# Substitutions in a nanobody against a Litoreibacter Hint domain protein

The starting design is a nanobody (VHH) that lays its framework and all three CDRs against helical and loop residues of a Hedgehog/Intein (Hint) domain-containing protein from Litoreibacter. All structures and changes in binding described here are predictions, not measurements.

Target, possibly one domain of the protein: MSANMHKTFGGGNETITKLTGLLGGTQVLTMRGYVPIESLEAGDRIVTRDGMRNLKELHVQRHMMRPIRVGQGTLGFSRPNTDMLMAPDQEVMVRDWRAEMLFGRDMVIVNISRMVDGKHIAEDTELDLHDVYQLRFDSEEIFYADGVEVISDFATEVVENVETAVEAA

Starting binder: QVQLQESGGGLVQAGGSLRLSCVASGRTFSIYVMVWFRQAPGKERKFVAAIYGGTIRYAESVKGRFTISRDNAKNTVHLQMNSLKPEDTAVYYCHSINAYNLESYWGKGTQVTVSS

The two are predicted to dock like this:
């Protein structure tokens, strides 16, 4: 059943239900090592949990929001390697003590806002305009930002040559 | 709303032991994940141990030396700290997390100082 592709398109007015993404200054792991998220371009080779993937799009949009700050080392295994800012609905992989104690699993993908504790993971108090960056691939990927596994968005649907898509395997 | 009060800190020689306690106000203590953190001067708070129901987790640096336990009838969680090292010197904080809605609360901390 190949129905999974046609369930992802709502209109462009889905702005009120979720806001995902990472803020400027975030370092993303690429084939050339960690680089600033702002410098990424389509075609860059991004390290993901399932191997190298070509970045389809770096989507950037300004939003009025209060970012979530994740303190250095908060998620265990020295992750993140520096304080990290993200949009309230950004999903991350948690694999420290929180995974088992709060969710009953060795690792779990969670919305970062559910992890707010008021100290190490906290919403900023100021509502400000921020550039919010989303890495988009052909499918959902888990990439590394400041050492944290971060869940990507999908690229906007693009009609590709069918022959090219088959040969990419 | 939950209020947490730690006690049992103090000065101890390396190799010694201390027992910390955290008393929680409020109802239904059993639904809270109870966690100990510690914060050395100039450092961020770091996870030490957690307990919920029959499940316990420890930070690697304390495994085998520290034991967390809880007494739901007294709304209390304990941290038994044995074989203490100077590196264990910190303010120890009690932290509770409602297992159903994830609302969380912090105590004010108790100082532990381990002299060499």
């Amino acid at each position: 059943m190949s129905a999974n592709m046609h369930k992802t398109f709502g209109g462009g007015n889905e702005t009120i239900t979720k806001l995902t993404g990472l803020l400027g200054g975030t370092q993303v792991l690429t084939m050339r090592g960690y680089v600033p998220i702002e410098s990424l371009e389509a075609g860059d080779r991004i390290v993901t949990r399932d191997g190298m993937r070509n970045l389809k799009e770096l989507h950037v949009q300004r939003h009025m929001m209060r970012p979530i700050r994740v303190g250095q080392g908060t998620l265990g295994f020295s992750r993140p390697n520096t304080d990290m800012l993200m949009a309230p609905d950004q999903e991350v992989m948690v694999r420290d003590w929180r995974a088992e104690m709060l969710f009953g699993r060795d690792m779990v993908i969670v919305n970062i806002s559910r992890m707010v504790d008021g100290k190490h993971i906290a919403e900023d108090t100021e509502l400000d305009l921020h550039d919010v960056y989303q890495l988009r691939f052909d499918s959902e990927e888990i990439f590394y930002a400041d050492g944290v596994e971060v869940i990507s968005d999908f690229a906007t649907e693009v009609v590709e040559n069918v022959e090219t898509a088959v040969e990419a395997a | 709303q939950v209020q947490l009060q730690e006690s049992g800190g103090g000065l101890v020689q390396a190799g010694g032991s201390l027992r910390l306690s955290c008393v929680a106000s409020g109802r239904t203590f059993s639904i809270y994940v109870m966690v100990w953190f510690r914060q050395a001067p100039g450092k961020e708070r770091k996870f030490v141990a957690a307990i919920y129901g029959g499940t316990i987790r420890y930070a690697e640096s304390v495994k085998g030396r520290f034991t967390i336990s809880r007494d739901n009838a007294k709304n209390t969680v304990h941290l038994q700290m044995n074989s203490l090292k100077p590196e264990d010197t910190a303010v120890y904080y009690c932290h509770s997390i409602n297992a159903y809605n994830l609302e969380s609360y912090w105590g004010k901390g108790t100082q532990v100082t381990v002299s060499s």

Numbering runs sequentially along each chain and follows no antibody scheme. Binder V35, F37, F47, R57 and I97 surround target W97. Binder V33, A50, T55 and R57 meet target M101, and R57 also forms a salt bridge with target E100. Binder V33 and I97 cover target L102, while the binder's own L102 rests on target F103 and R114. Framework R45 and W106 lie against target loop residues K119 and H120.

Each trial is compared with the parent, the best design up to that point. All substitutions are in the binder.

## Trial 1: T at 35, Y at 50, R at 55, N at 57

Combining V to T at position 35, A to Y at position 50, T to R at position 55 and R to N at position 57 scores far below the parent. No reliable pose emerges. Crowding at target M101 or loss of the charge facing E100 could contribute, but the substitutions cannot be separated.

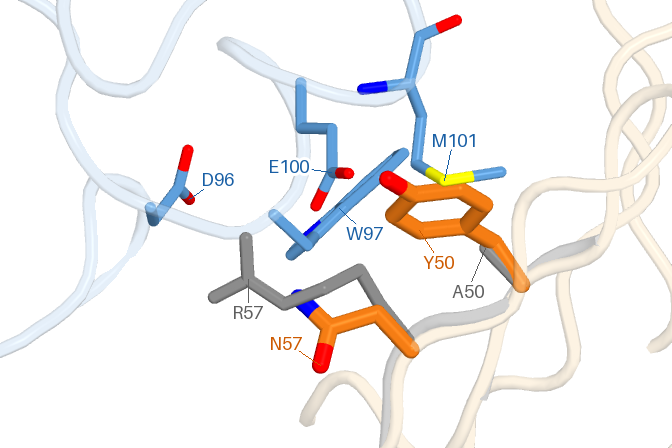
A to Y at position 50 and R to N at position 57 are overlaid on the parent's pose, with old side chains gray, new ones orange and target D96, W97, E100 and M101 blue. Throughout, dashed lines are the polar contacts of just the one model drawn; some don't hold up in repeat predictions, and the text doesn't count them.

## Trial 2: Y at 97

I to Y at position 97 scores far below the parent. The isoleucine packs against target W97 and L102, whereas the variant cannot be placed with confidence. This hydrophobic spot probably has little room for a larger ring with a polar tip.

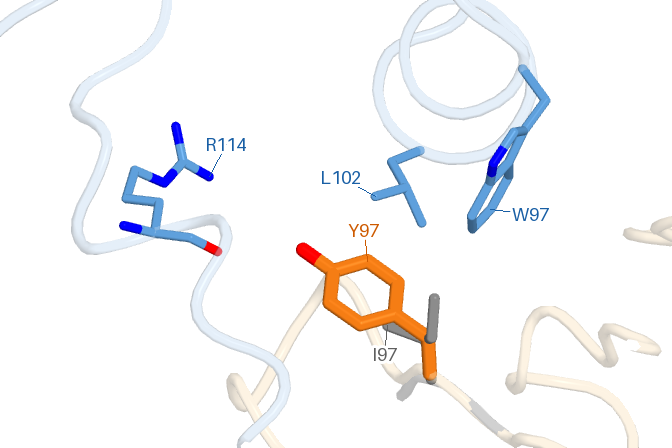
I to Y at position 97 is overlaid on the parent's pose beside target W97, L102 and R114.

## Trial 3: T at 33

With V to T at position 33, the design scores far below the parent. The valine contacts target M101 and L102, and the variant's placement is uncertain. Threonine is nearly the same size, which suggests that its hydroxyl is unwelcome against these nonpolar side chains.

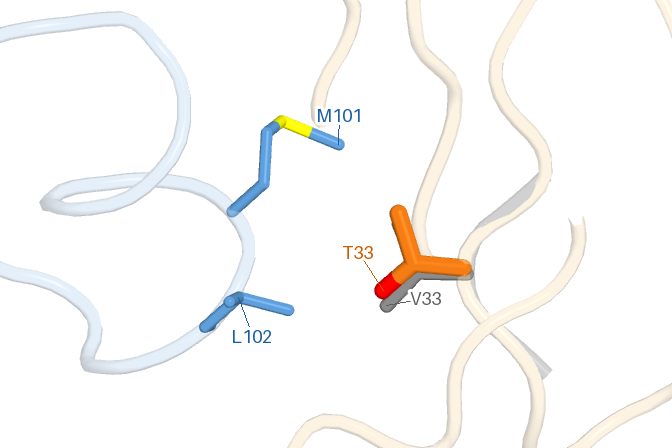
V to T at position 33 is overlaid on the parent's pose near target M101 and L102.

## Trial 4: K at 57

R to K at position 57 scores above the parent and is carried forward. Like arginine, lysine lies against target W97, E100 and M101 and forms a salt bridge with E100. The unchanged contacts do not explain the gain.

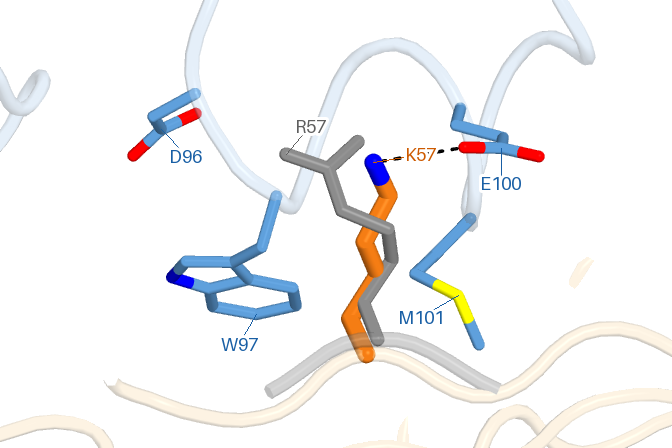
R to K at position 57 appears with target D96, W97, E100 and M101.

## Trial 5: I at 52, S at 55, P at 97, N at 104

Together, Y to I at position 52, T to S at position 55, I to P at position 97 and S to N at position 104 score far below the parent. The binder adopts another pose, with I52 on target R49 and G51, and P97 on target L29 and Y144. Proline may disturb the base of CDR3, although its effect is not isolated.

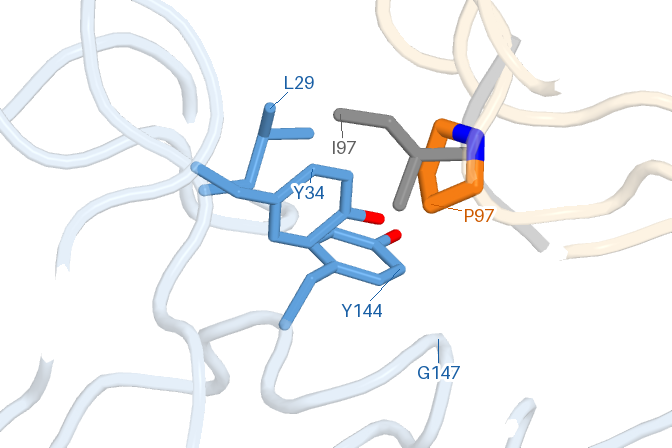
I to P at position 97 appears near target L29, Y34, Y144 and G147, with the parent overlaid on the new pose.

## Trial 6: G at 28 and 52

T to G at position 28 with Y to G at position 52 scores about level with the parent and is not kept. Before and after, position 28 makes no lasting contact and position 52 only grazes target M101. Neither original side chain appears essential.

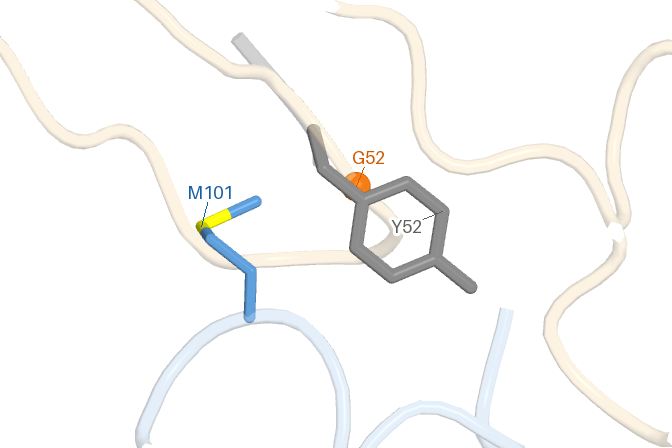
Y to G at position 52 is shown beside target M101.

## Trial 7: A at 52, R at 55

Pairing Y to A at position 52 with T to R at position 55 scores above the parent, and both are retained. Position 52 still only brushes target M101. Where threonine rested on target E100 and M101, arginine hydrogen-bonds to their backbone and keeps the packing against M101. These bonds are a plausible benefit, but neither substitution is tested alone.

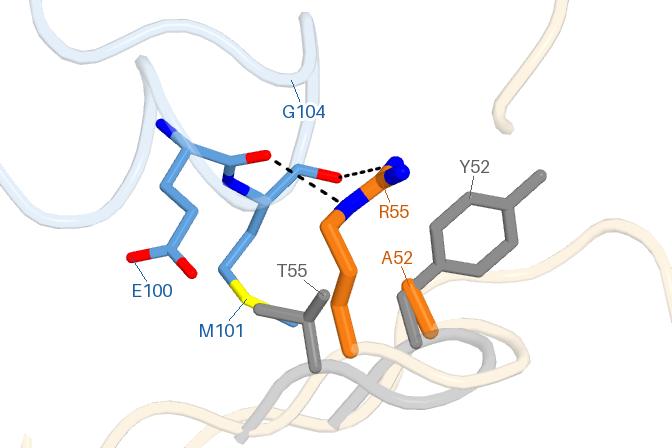
T to R at position 55 and Y to A at position 52 appear with target E100, M101 and G104.

## Trial 8: M at 52

A to M at position 52 scores about the same as the parent, so alanine stays. The longer side chain likewise only skims target M101, apparently adding no useful packing.

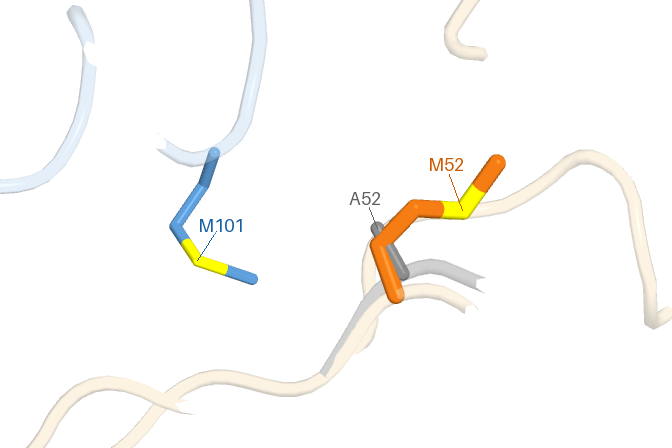
A to M at position 52 is drawn with target M101.

## Trial 9: E at 57

After K to E at position 57, the design scores far below the parent. Glutamate sits against target E100 and M101, but the salt bridge and the contact with target W97 disappear. Replacing an attractive charge pair with neighboring negative charges is the likely cost.

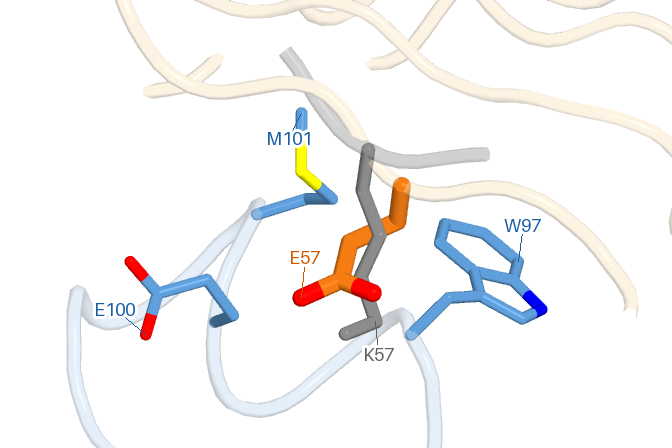
K to E at position 57 appears beside target W97, E100 and M101.

## Trial 10: F at 33, Y at 102

V to F at position 33 plus L to Y at position 102 scores far below the parent. The original side chains both touch target L102, with valine also reaching M101 and leucine R114. The variant has no dependable pose, perhaps because one or both rings are too bulky.

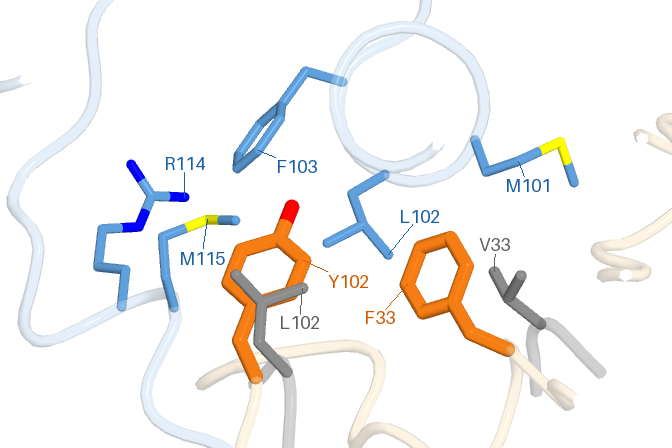
L to Y at position 102 and V to F at position 33 appear with target M101, L102, F103, R114 and M115.

## Trial 11: F at 33, N at 57, F at 97, D at 102

A variant carrying V to F at position 33, K to N at position 57, I to F at position 97 and L to D at position 102 scores far below the parent. Its placement is unresolved. It alters the side chains around target L102 and removes the charged partner of target E100, either of which might be enough.

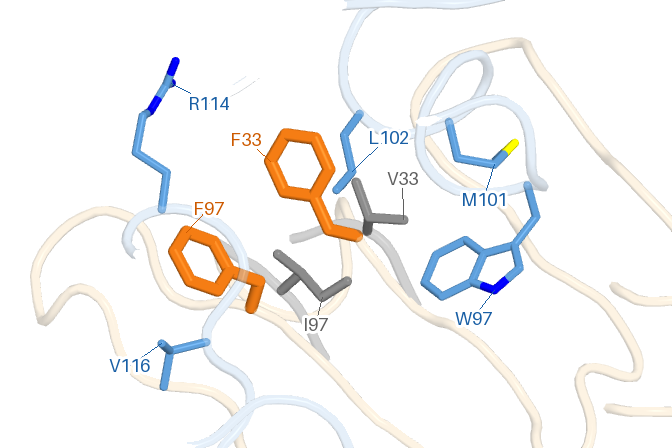
V to F at position 33 and I to F at position 97 are overlaid on the parent's pose near target W97, M101 and L102.

## Trial 12: F at 56, E at 102

I to F at position 56 and L to E at position 102 jointly score far below the parent. No convincing pose results. In the parent, I56 has only marginal contact, while binder L102 sits on target L102 and R114. Losing that nonpolar packing may outweigh any attraction to R114, although the phenylalanine could also be responsible.

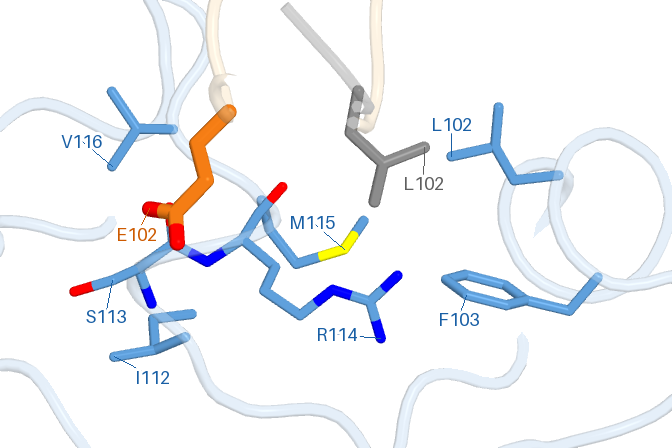
L to E at position 102 is overlaid on the parent's pose near target L102, F103 and I112 through V116.

## Trial 13: P at 104

S to P at position 104 scores on a par with the parent and is not adopted. Serine lightly touches target V116 and D117. Proline packs against D117, but binder V33 loses contact with target M101, so the changes may offset each other or simply matter little.

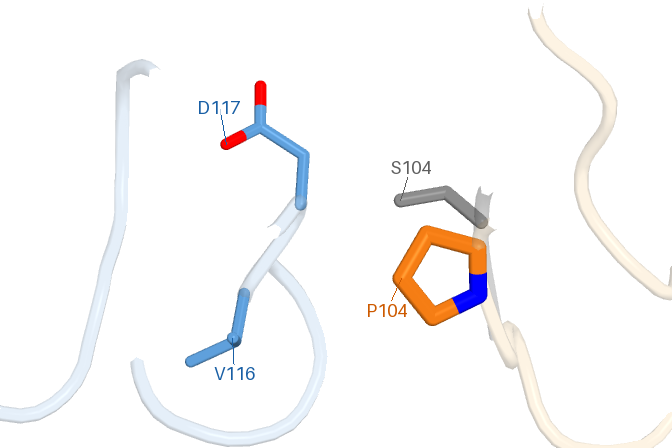
S to P at position 104 is shown with target V116 and D117.

## Trial 14: W at 50, N at 104

With A to W at position 50 and S to N at position 104, the design scores far below the parent. It cannot be positioned reliably. The serine is peripheral, whereas the small alanine lies directly on target M101, so crowding by tryptophan is a reasonable but unproven explanation.

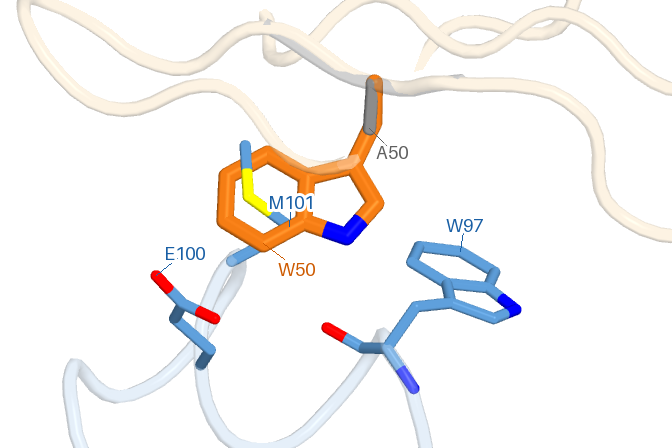
A to W at position 50 is overlaid on the parent's pose beside target W97, E100 and M101.

## Trial 15: E at 31, N at 52, H at 98, Q at 103

The combination of I to E at position 31, A to N at position 52, N to H at position 98 and E to Q at position 103 scores above the parent and replaces it. Asparagine turns a glancing contact with target M101 into a backbone hydrogen bond. Meanwhile, binder R55 loses its bond to that backbone, and binder V33 no longer packs against M101. The other substituted positions make no persistent target contact before or after. The new bond may help, but the gain belongs to the whole set.

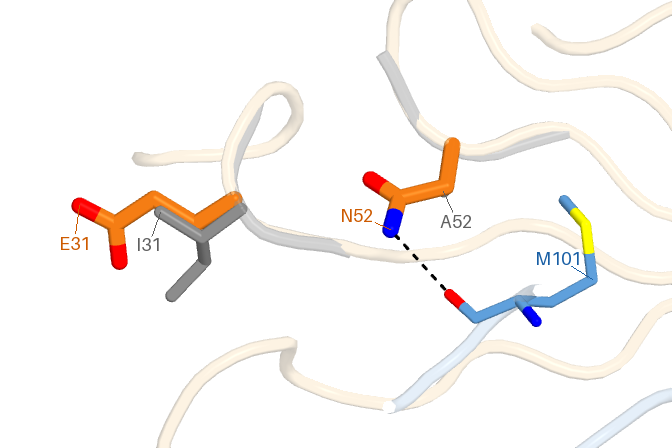
A to N at position 52 and I to E at position 31 are drawn with target M101.

## Trial 16: W at 100, R at 104

Y to W at position 100 with S to R at position 104 scores below the parent. Either ring at 100 only grazes target R114. Arginine hydrogen-bonds to the backbone of target R114 and V116 and lies along M115, V116 and D117. However, binder R55 loses its bond to target E100, and binder L102 leaves target F103. The new contacts may come at the expense of more valuable ones.

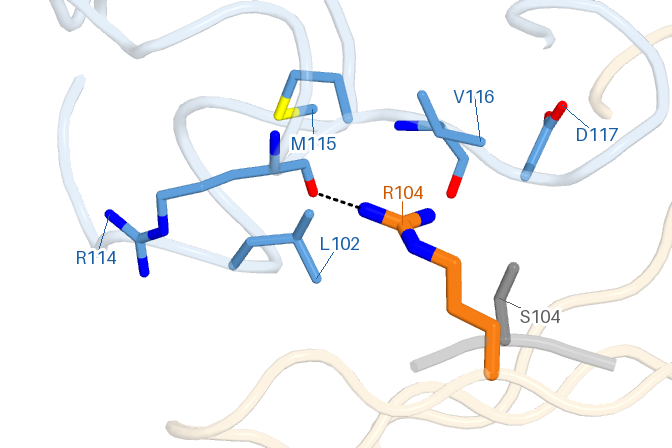
S to R at position 104 appears with target L102 and R114 through D117.

## Trial 17: G at 52, T at 55, T at 101, R at 103

Together, N to G at position 52, R to T at position 55, N to T at position 101 and Q to R at position 103 score below the parent. Positions 52 and 55 lose their hydrogen bonds to the backbone of target M101 and E100, while binder positions 101 and 103 still lack stable contacts. Binder V33 regains target M101 and binder L102 regains target L102, but this packing apparently does not compensate.

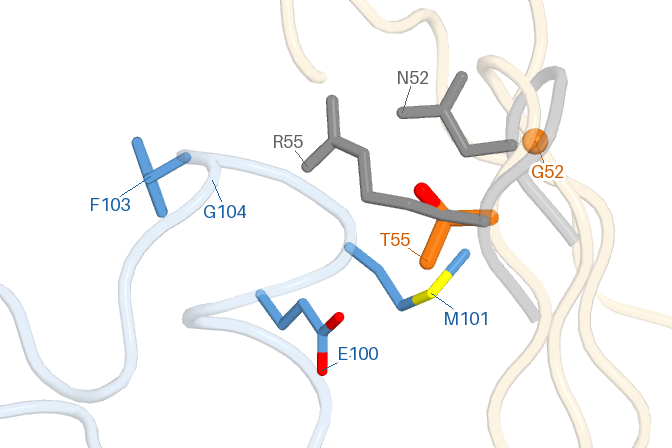
R to T at position 55 and N to G at position 52 appear with target E100, M101, F103 and G104.

## Trial 18: W at 50 and 55

A to W at position 50 plus R to W at position 55 scores far below the parent. No trustworthy pose is found. Large rings may crowd target M101, and the arginine that bonded to the backbone of target E100 is gone.

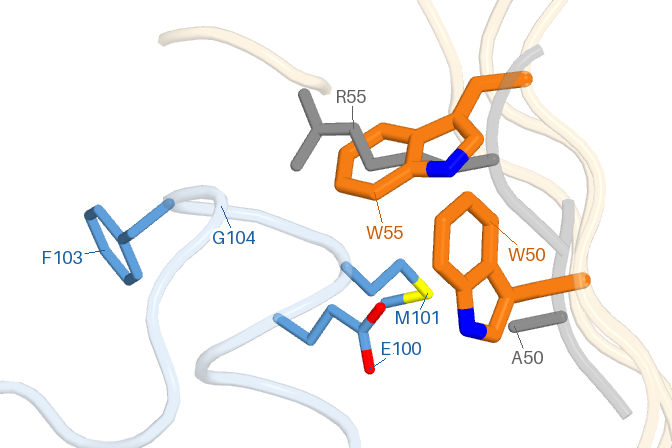
R to W at position 55 and A to W at position 50 are overlaid on the parent's pose near target E100, M101, F103 and G104.

## The final design

The best design comes from trial 15. It scores far above the start and has a confidently predicted interface. It differs from the start by E31, N52, R55, K57, H98 and Q103.

Final binder: QVQLQESGGGLVQAGGSLRLSCVASGRTFSEYVMVWFRQAPGKERKFVAAINGGRIKYAESVKGRFTISRDNAKNTVHLQMNSLKPEDTAVYYCHSIHAYNLQSYWGKGTQVTVSS

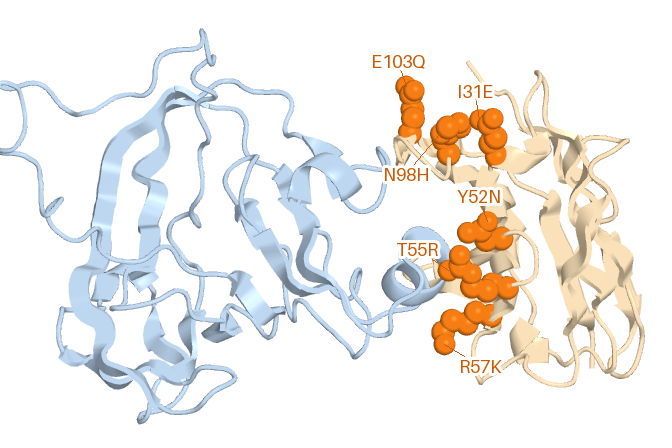
The final complex shows the target in pale blue and the binder in pale orange, with side chains that differ from the start as orange spheres.

## What this target wants from a binder

The predictions favor a close nonpolar fit around target W97, M101 and L102, supplied by binder V33, V35, F37, F47, A50 and I97, with binder L102 against target F103 and R114. Framework R45 and W106 hydrogen-bond to target H120 and D117, respectively, although they, like F37 and F47, are never varied.

In CDR2, the predictions favor a positive charge at 57 opposite target E100, with lysine ahead of arginine. They also appear to favor side chains that hydrogen-bond to the backbone of target E100 and M101, as R55 and N52 do, though that evidence comes from combined substitutions.

The clearest choices to avoid in the binder are threonine at 33, tyrosine at 97 and glutamate at 57, each of which sharply lowers predicted binding on its own. Aromatic rings at 33 or 50, and acidic or aromatic replacements at 102, occur only in combinations that score far below their parents. Extra contacts from position 104 bring no predicted gain in the variants tried, so preserving the central packing and the salt bridge comes first.